The target is a DUF4174 domain-containing protein from Vibrio.

Target sequence: MKHIILFLLISVFTLPSWADNLLLFINSDDQLQQQQVNVFNHLLFEEKIRGYETVYIIDLAQEQRPFRGEAEYIHDDQGFYSAKYLPTQTPQVMVVGRQGVRQSYRLTDFLGHYLPPSAKEFP

Starting nanobody, numbered sequentially along the chain: QVQLVESGGGLVQAGGSLRLSCAASGSIPGDYTMGWYRQAPGKQRELVAAISSKGKLRYADSVKGRFTLSRDNAKNTVYLQMNSLKPEDTAVYYCNVFDYYDYWGQGTQVTVSS

Structure prediction before any mutation:
């Protein structure tokens, strides 16, 4: 017997601070994640995502791919960033302050704070 | 439905100039980026230049200082001024509009002869 429990979910979005870094962990071997990163990069280029010191895209894919955008791209081939920040999934966004990770999101939840109504069918 | 009309391609000698234009028509909701990509035979399509809805510019390193992108928001048109053209600039140039979905022109051939 399956039980459905309805909770009132309160979304907490950490406001951007230029003292914080934004880290996006991705696996570019996944075509869907490539599409999701394109939207993230667009939001950076259109200055919808702003107010961070540095924005990093950390790619956990096996092979490095050509990458373009406003963010600083890192191919994490030695696992340094994965070992330091311990992402639990990809794509995953972390807001990192001077004392460590302040907030973590699924990329789709993070993007939901920026997407206009015209993008409602975006995967 | 977004339609992109490109013009200005052709054959030019090295060191010459061309000006590409692309007019976007139809309903484009929200803020959108316009720009140009190019694809040479046997190569991947690459960004040449992009301009945001607010006028922020991005150029490929290979064209920086030689190409200038501008945007007329009233006409939904972008212009790519290509100066000091090199044979390596030979490609099909595609107009692009991005509003969370990609829209592409059919392409215009640019050929730079030595």
């Amino acid at each position: 017997m399956k039980h459905i429990i309805l909770f009132l979910l309160i979304s907490v979005f950490t406001l951007p601070s230029w003292a914080d870094n934004l880290l996006l962990f991705i696996n570019s071997d996944d075509q869907l994640q490539q599409q999701q990163v394109n939207v993230f990069n667009h939001l950076l280029f259109e200055e919808k995502i702003r107010g961070y010191e540095t924005v990093y895209i950390i790619d956990l894919a096996q092979e490095q791919r050509p990458f373009r955008g406003e963010a600083e791209y890192i191919h994490d081939d030695q696992g340094f960033y994965s070992a330091k920040y311990l992402p639990t999934q990809t794509p995953q966004v972390m807001v990192v302050g001077r004392q460590g990770v302040r907030q973590s999101y699924r990329l789709t939840d993070f993007l939901g704070h920026y997407l206009p109504p015209s993008a409602k069918e975006f995967p | 439905q977004v339609q992109l009309v490109e013009s200005g391609g052709g054959l030019v000698q090295a060191g010459g100039s061309l000006r590409l234009s692309c007019a976007a028509s139809g309903s484009i909701p929200g803020d959108y980026t316009m720009g140009w990509y190019r694809q040479a035979p046997g190569k991947q399509r690459e960004l040449v230049a992009a301009i945001s809805s607010k006028g922020k510019l991005r150029y490929a390193d290979s064209v920086k200082g030689r190409f200038t992108l501008s945007r007329d928001n009233a006409k939904n048109t972008v212009y790519l001024q290509m100066n000091s053209l090199k044979p390596e600039d030979t490609a099909v140039y595609y107009c692009n509009v991005f509003d969370y979905y990609d829209y592409w022109g059919q392409g215009t051939q640019v050929t730079v002869s030595s």

All structures and binding outcomes described here were computed, and none was measured.

## Variant 1: S53N

The predicted consequence of S53N was greatly weakened binding. In CDR2 of the starting design, the first incumbent, S53 hydrogen-bonded to target E46 through both backbone and side chain. The variant had no reliable pose. Asparagine can also donate hydrogen bonds, so its greater size or different geometry may have been the obstacle.

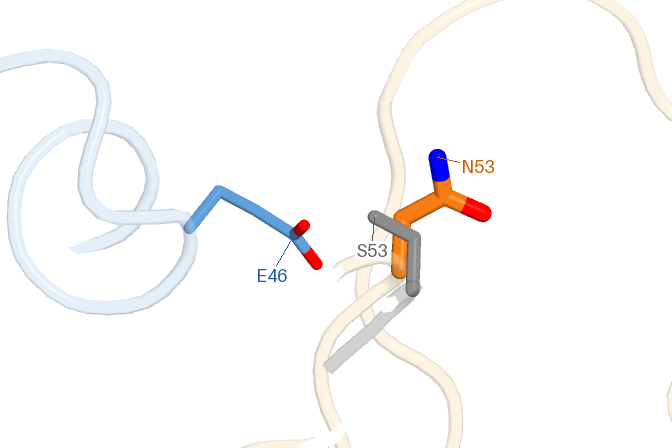
S53N laid onto the earlier pose near target E46, with the old side chain gray, the new one orange and target residues blue. Here and below, any dashes link polar atoms that lie close in one sampled model; the discussion ignores those that don't recur across predictions.

## Variant 2: D31N+K56Y+R58N

The model suggested that D31N+K56Y+R58N severely hindered recognition of the target. D31 in CDR1 had formed a salt bridge with target K48, while K56 and R58 in CDR2 lay against target F45 and paired with target E70. Neutralizing these charges together may have cost too much, but no dependable complex emerged to show which replacement mattered.

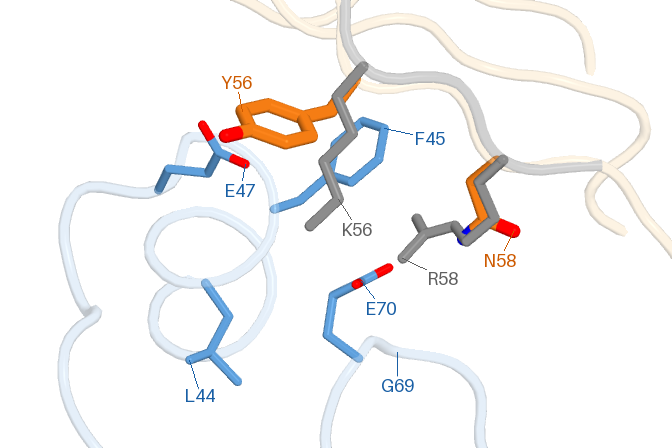
K56Y and R58N laid onto the earlier pose near target F45, E47 and E70.

## Variant 3: R58H

The R58H variant brought no real gain or loss in predicted binding. Histidine kept the binder's contact with target F45 but gave up the salt bridge to target E70, suggesting that this charge pair contributed little.

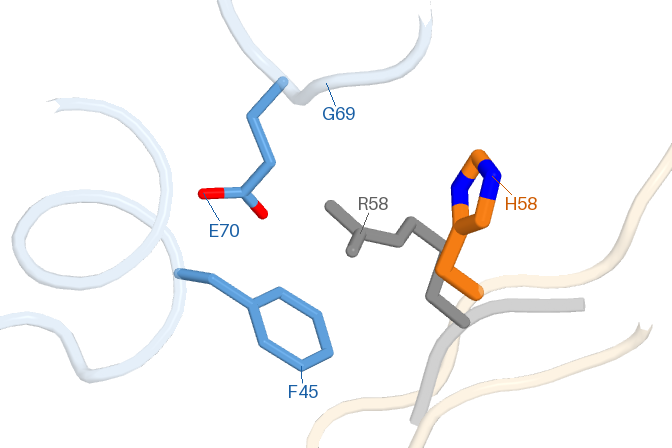
R58H beside target F45, G69 and E70.

## Variant 4: S53R

Introducing S53R gave a steep decline in predicted binding, and the model could not place the binder with confidence. Arginine might seem a natural partner for target E46, but serine was already within hydrogen-bonding reach, and there may have been no room for a long side chain.

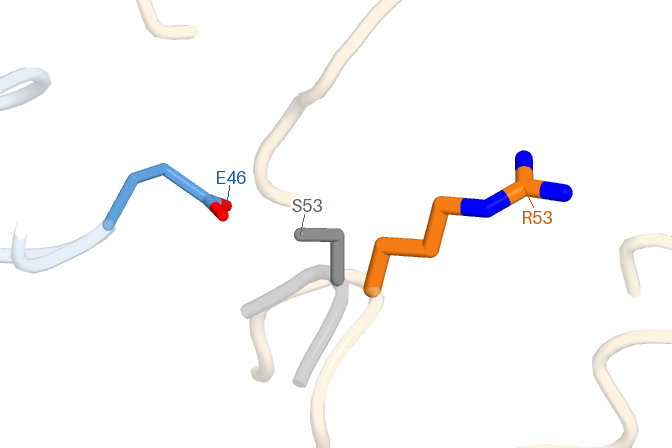
S53R laid onto the earlier pose near target E46.

## Variant 5: S53T+R58L+F98I

When S53T+R58L+F98I was applied, predicted binding went down. Threonine kept only the backbone hydrogen bond to target E46, despite having a hydroxyl. Leucine rested against target F45 and G69 without the salt bridge. In CDR3, isoleucine retained contact with target H42 and added a backbone hydrogen bond to it, but both it and binder Y100 lost touch with target V39. The cost could not be assigned to one replacement.

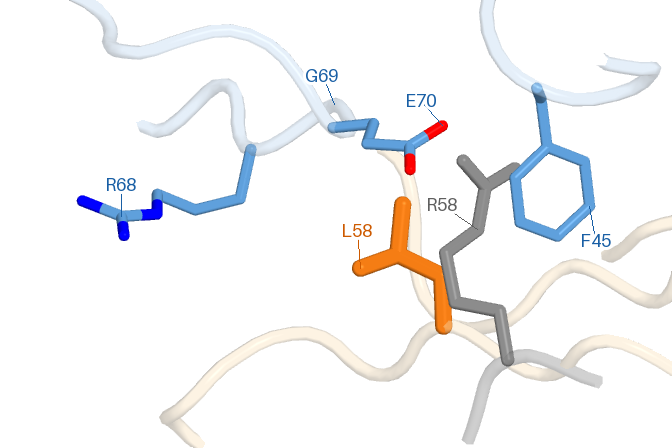
R58L among target F45, R68, G69 and E70.

## Variant 6: T33D+L57F+Y100F

Relative to the incumbent, T33D+L57F+Y100F seemed to strongly disfavor complex formation, and the model found no credible pose. Binder T33 in CDR1 had hydrogen-bonded to target H42 and E46, while L57 in CDR2 only grazed target F45. Y100 in CDR3 had covered target V39, H42, L43, L115, P116 and A119. Placing aspartate beside the acidic E46 was one plausible cause, though the other replacements could have contributed.

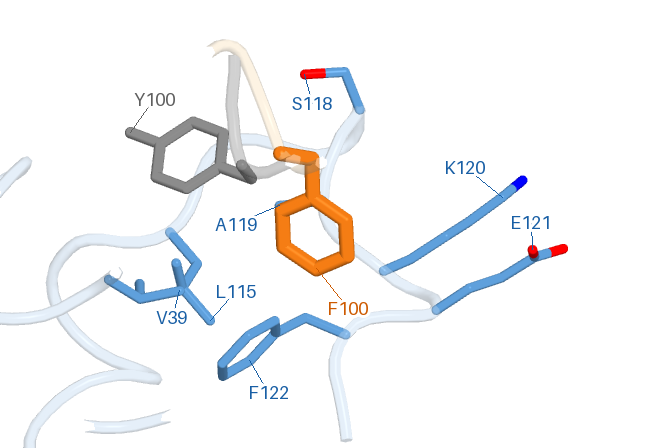
Y100F laid onto the earlier pose near target V39, L115, A119 and F122.

## Variant 7: S53L

The computed consequence of S53L was weakened binding. The binder's backbone still hydrogen-bonded to target E46, but leucine could not supply the side-chain bond, and the pose shifted. Together with the earlier replacements here, this pointed to a need for both small size and a well-placed hydroxyl.

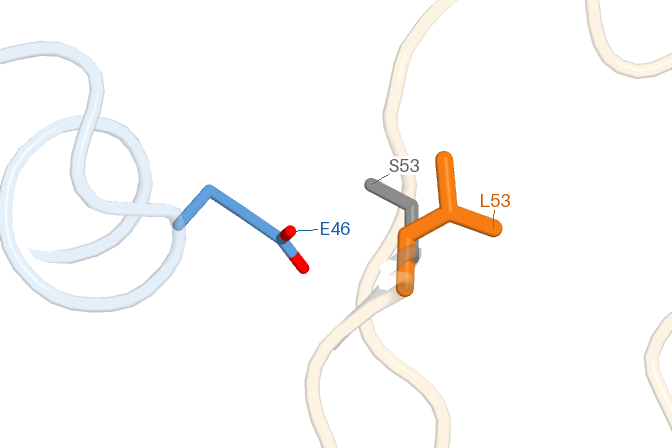
S53L beside target E46.

## Variant 8: R58V

The model suggested that R58V had little effect on recognition. Valine still met target F45, while the salt bridge to target E70 disappeared, as did the contact between framework L47 of the binder and target R68. Neither appeared essential.

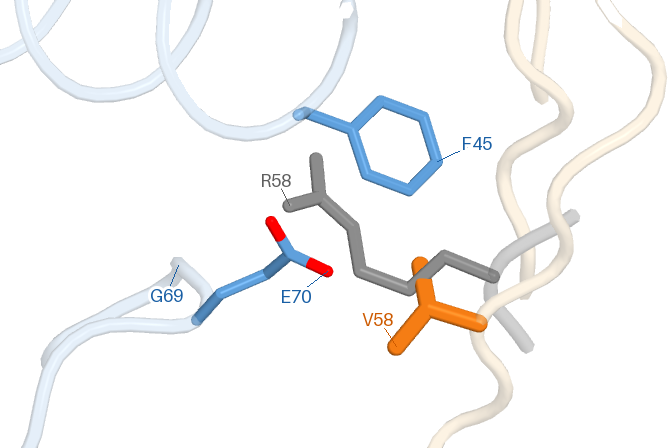
R58V beside target F45, G69 and E70.

## Variant 9: T33S

The T33S variant was predicted to bind better and became the incumbent. Serine stayed against target F45 but lacked threonine's hydrogen bonds to target H42 and E46. Binder L47 also lost target R68, and binder R58 lost its salt bridge to target E70. These losses did not explain the gain, though removing a methyl group may have eased a tight fit.

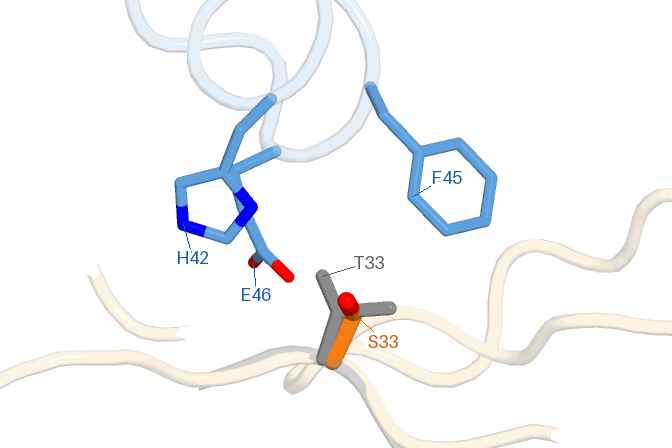
T33S beside target H42, F45 and E46.

## Variant 10: D99N

Introducing D99N into the new incumbent gave no appreciable shift in predicted binding. Aspartate and asparagine at this CDR3 position both merely brushed target H42, so the charge seemed unimportant. Binder R58 gained a hydrogen bond to the backbone of target G69 without evident benefit, and the replacement was not kept.

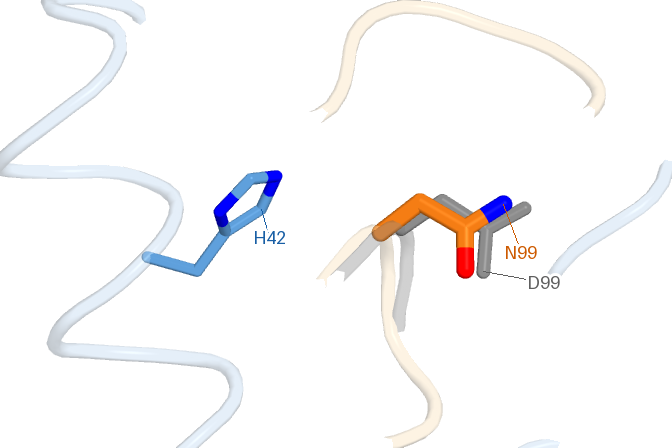
D99N beside target H42.

## Variant 11: D31S

With D31S applied, predicted binding fell. Binder D31 had lain against target K48 and formed a salt bridge with it, whereas serine scarcely reached K48 or target E46. Binder F98 also lost contact with target V39. The salt bridge was apparently worth more than any repulsion between the aspartate and nearby E46.

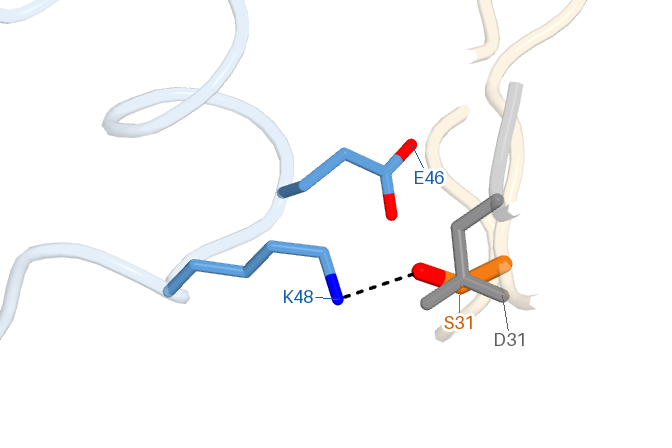
D31S beside target E46 and K48.

## Variant 12: S33Y

Compared with the incumbent, S33Y seemed to disfavor the modelled complex. Tyrosine reached target H42 as well as F45, and binder D102 in CDR3 gained hydrogen bonds to target N38 and H42. However, binder D31 lost its salt bridge to target K48, and binder K56 lost contact with target E47. The large ring probably made its contacts at the expense of its neighbors.

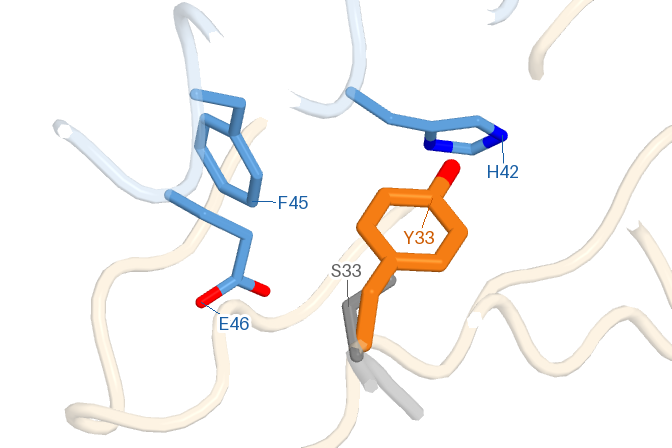
S33Y beside target H42, F45 and E46.

## Variant 13: Y100N

The predicted consequence of Y100N was much weaker binding, with no trustworthy pose. The binder's tyrosine had spanned a largely nonpolar surface formed by target V39, H42, L43, L115, P116 and A119. A short, polar asparagine was probably unable to cover it. As a lone replacement, this gave direct evidence that position 100 mattered.

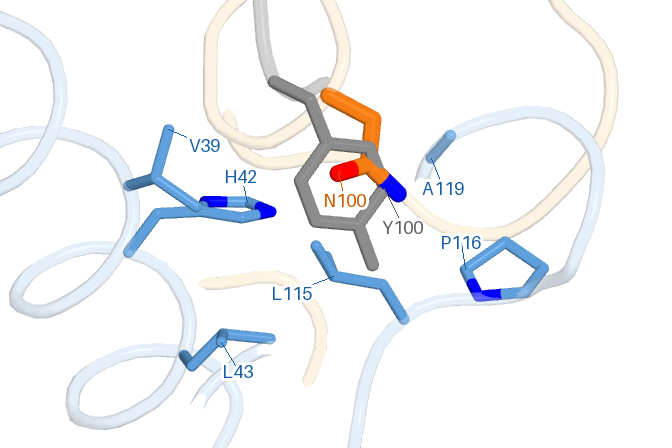
Y100N laid onto the earlier pose among target V39, H42, L43, L115, P116 and A119.

## Variant 14: S52Y

The model suggested that S52Y badly hindered recognition, and it settled on no convincing complex. Binder S52 in CDR2 had sat directly against target F45. Aromatic rings can pair well, but a gap that fitted serine probably could not hold tyrosine.

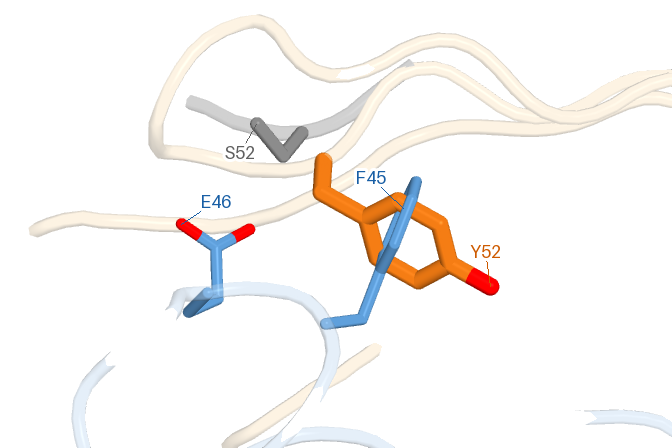
S52Y laid onto the earlier pose near target F45 and E46.

## Variant 15: F98W+D99I+Y101R

The F98W+D99I+Y101R variant was predicted to bind better, and all its CDR3 replacements joined T33S in the incumbent. Tryptophan kept phenylalanine's contacts with target V39 and H42 and exchanged target N38 for L43, plausibly covering more of the nonpolar helical surface. Isoleucine made no consistent contact, and arginine lay against target F122 as tyrosine had.

Elsewhere, binder D102 gained hydrogen bonds to target N38 and H42, binder R58 bonded to the backbone of target G69, and binder Y100 left H42. The gain belonged to the combination, since none of these replacements was tested alone.

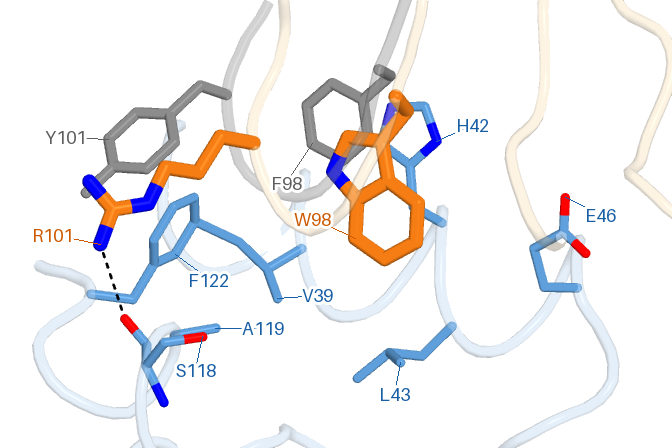
F98W and Y101R near target V39, H42, L43 and F122.

## Variant 16: Y32W+S52R+Y100K

Introducing Y32W+S52R+Y100K produced a sharp decline in predicted binding and left the pose uncertain. Binder Y32 in CDR1 had only skimmed target E46. Arginine put bulk where S52 had met target F45, and lysine put a charge where Y100 had covered target L115, P116 and A119. Earlier results at positions 52 and 100 made either a plausible cause.

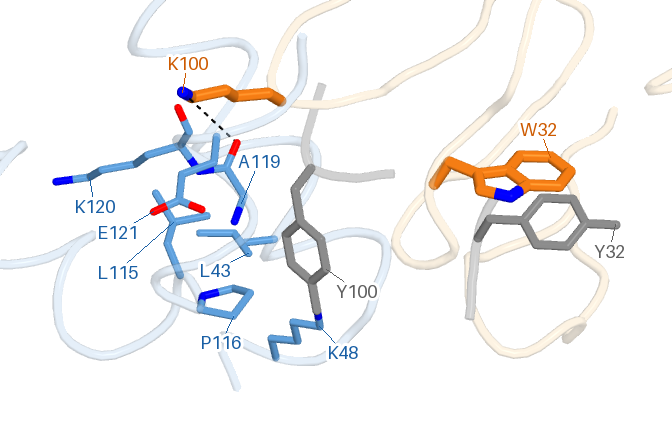
Y100K and Y32W near target L43, K48, L115, P116 and A119.

## Variant 17: R58W+Y100L+R101K

When R58W+Y100L+R101K was applied, predicted binding dropped greatly. Binder R58 in this incumbent had a salt bridge to target E70 and hydrogen bonds to the backbone of target R68 and G69, but tryptophan only rested on target F45. Leucine kept target A119 while losing L115 and P116, and lysine no longer held target F122. Binder W98 traded target L43 for N38, and binder D102 lost its bond to target H42. Given the earlier tolerance at position 58, the CDR3 replacements were the likelier cause.

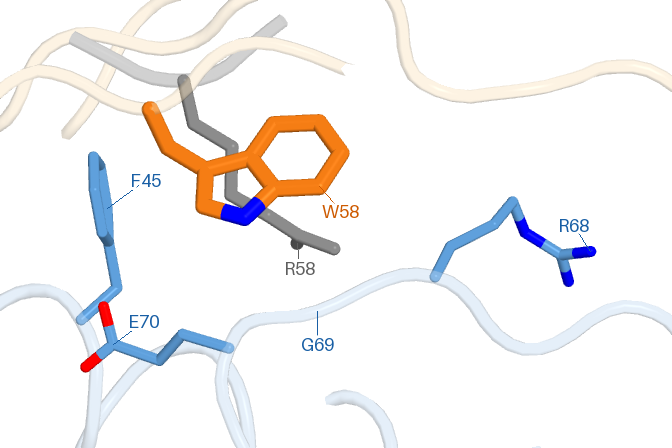
R58W among target F45, R68, G69 and E70.

## Variant 18: R58G

Relative to the incumbent, R58G seemed to leave predicted complex formation essentially unaffected. Glycine hardly touched target F45 and made none of arginine's polar contacts with target R68, G69 and E70. Binder S33 also lost contact with F45. Arginine was retained, although its contacts evidently overstated its importance.

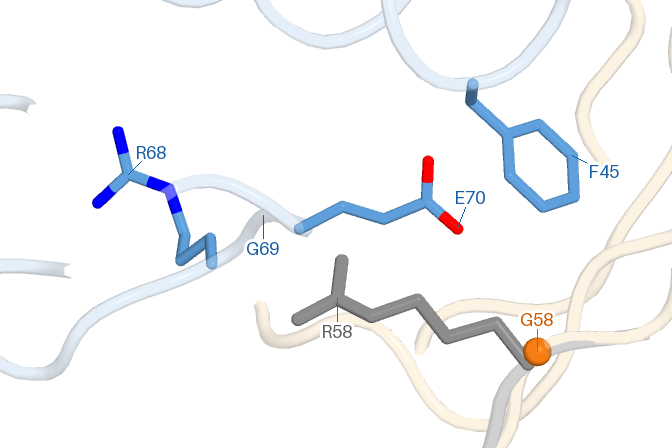
R58G among target F45, R68, G69 and E70.

## What the target wants

The best design was variant 15, carrying T33S+F98W+D99I+Y101R. It was predicted to bind better than the starting nanobody, with moderate confidence in the modelled interface.

Final sequence: QVQLVESGGGLVQAGGSLRLSCAASGSIPGDYSMGWYRQAPGKQRELVAAISSKGKLRYADSVKGRFTLSRDNAKNTVYLQMNSLKPEDTAVYYCNVWIYRDYWGQGTQVTVSS

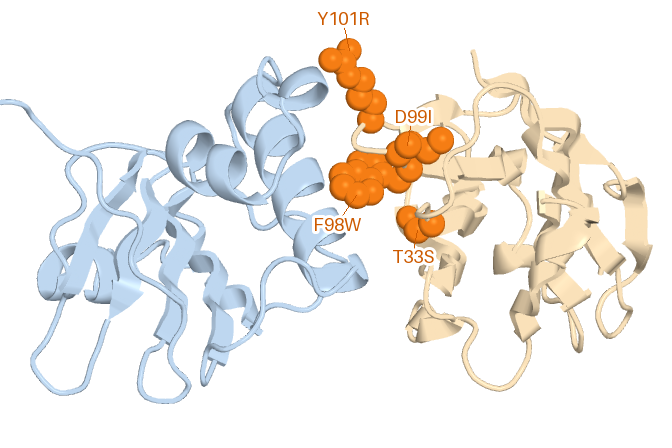
The final complex, with the target pale blue, the binder pale orange and side chains that differ from the start shown as orange spheres.

The predictions favored small binder residues around target F45 and E46: serine at 33 and 52, and serine at 53 to hydrogen-bond with E46. They also favored aspartate at binder position 31, opposite target K48. Binder A50 and K56 lay against F45 too, with K56 pairing with target E47 and E70, but neither was tested alone.

In CDR3, the predictions favored tyrosine at 100 over target L115, P116 and A119. Tryptophan at 98, against target V39, H42 and L43, was favored as part of a set with I99 and R101, in which R101 met target F122 and binder D102 hydrogen-bonded to target N38 and H42.

Binder position 58 tolerated histidine, valine and glycine, and position 99 tolerated loss of its charge. The changes to avoid, according to the predictions, were bulk at 33, 52 or 53, loss of the acid at 31, and a small polar residue in place of the ring at 100.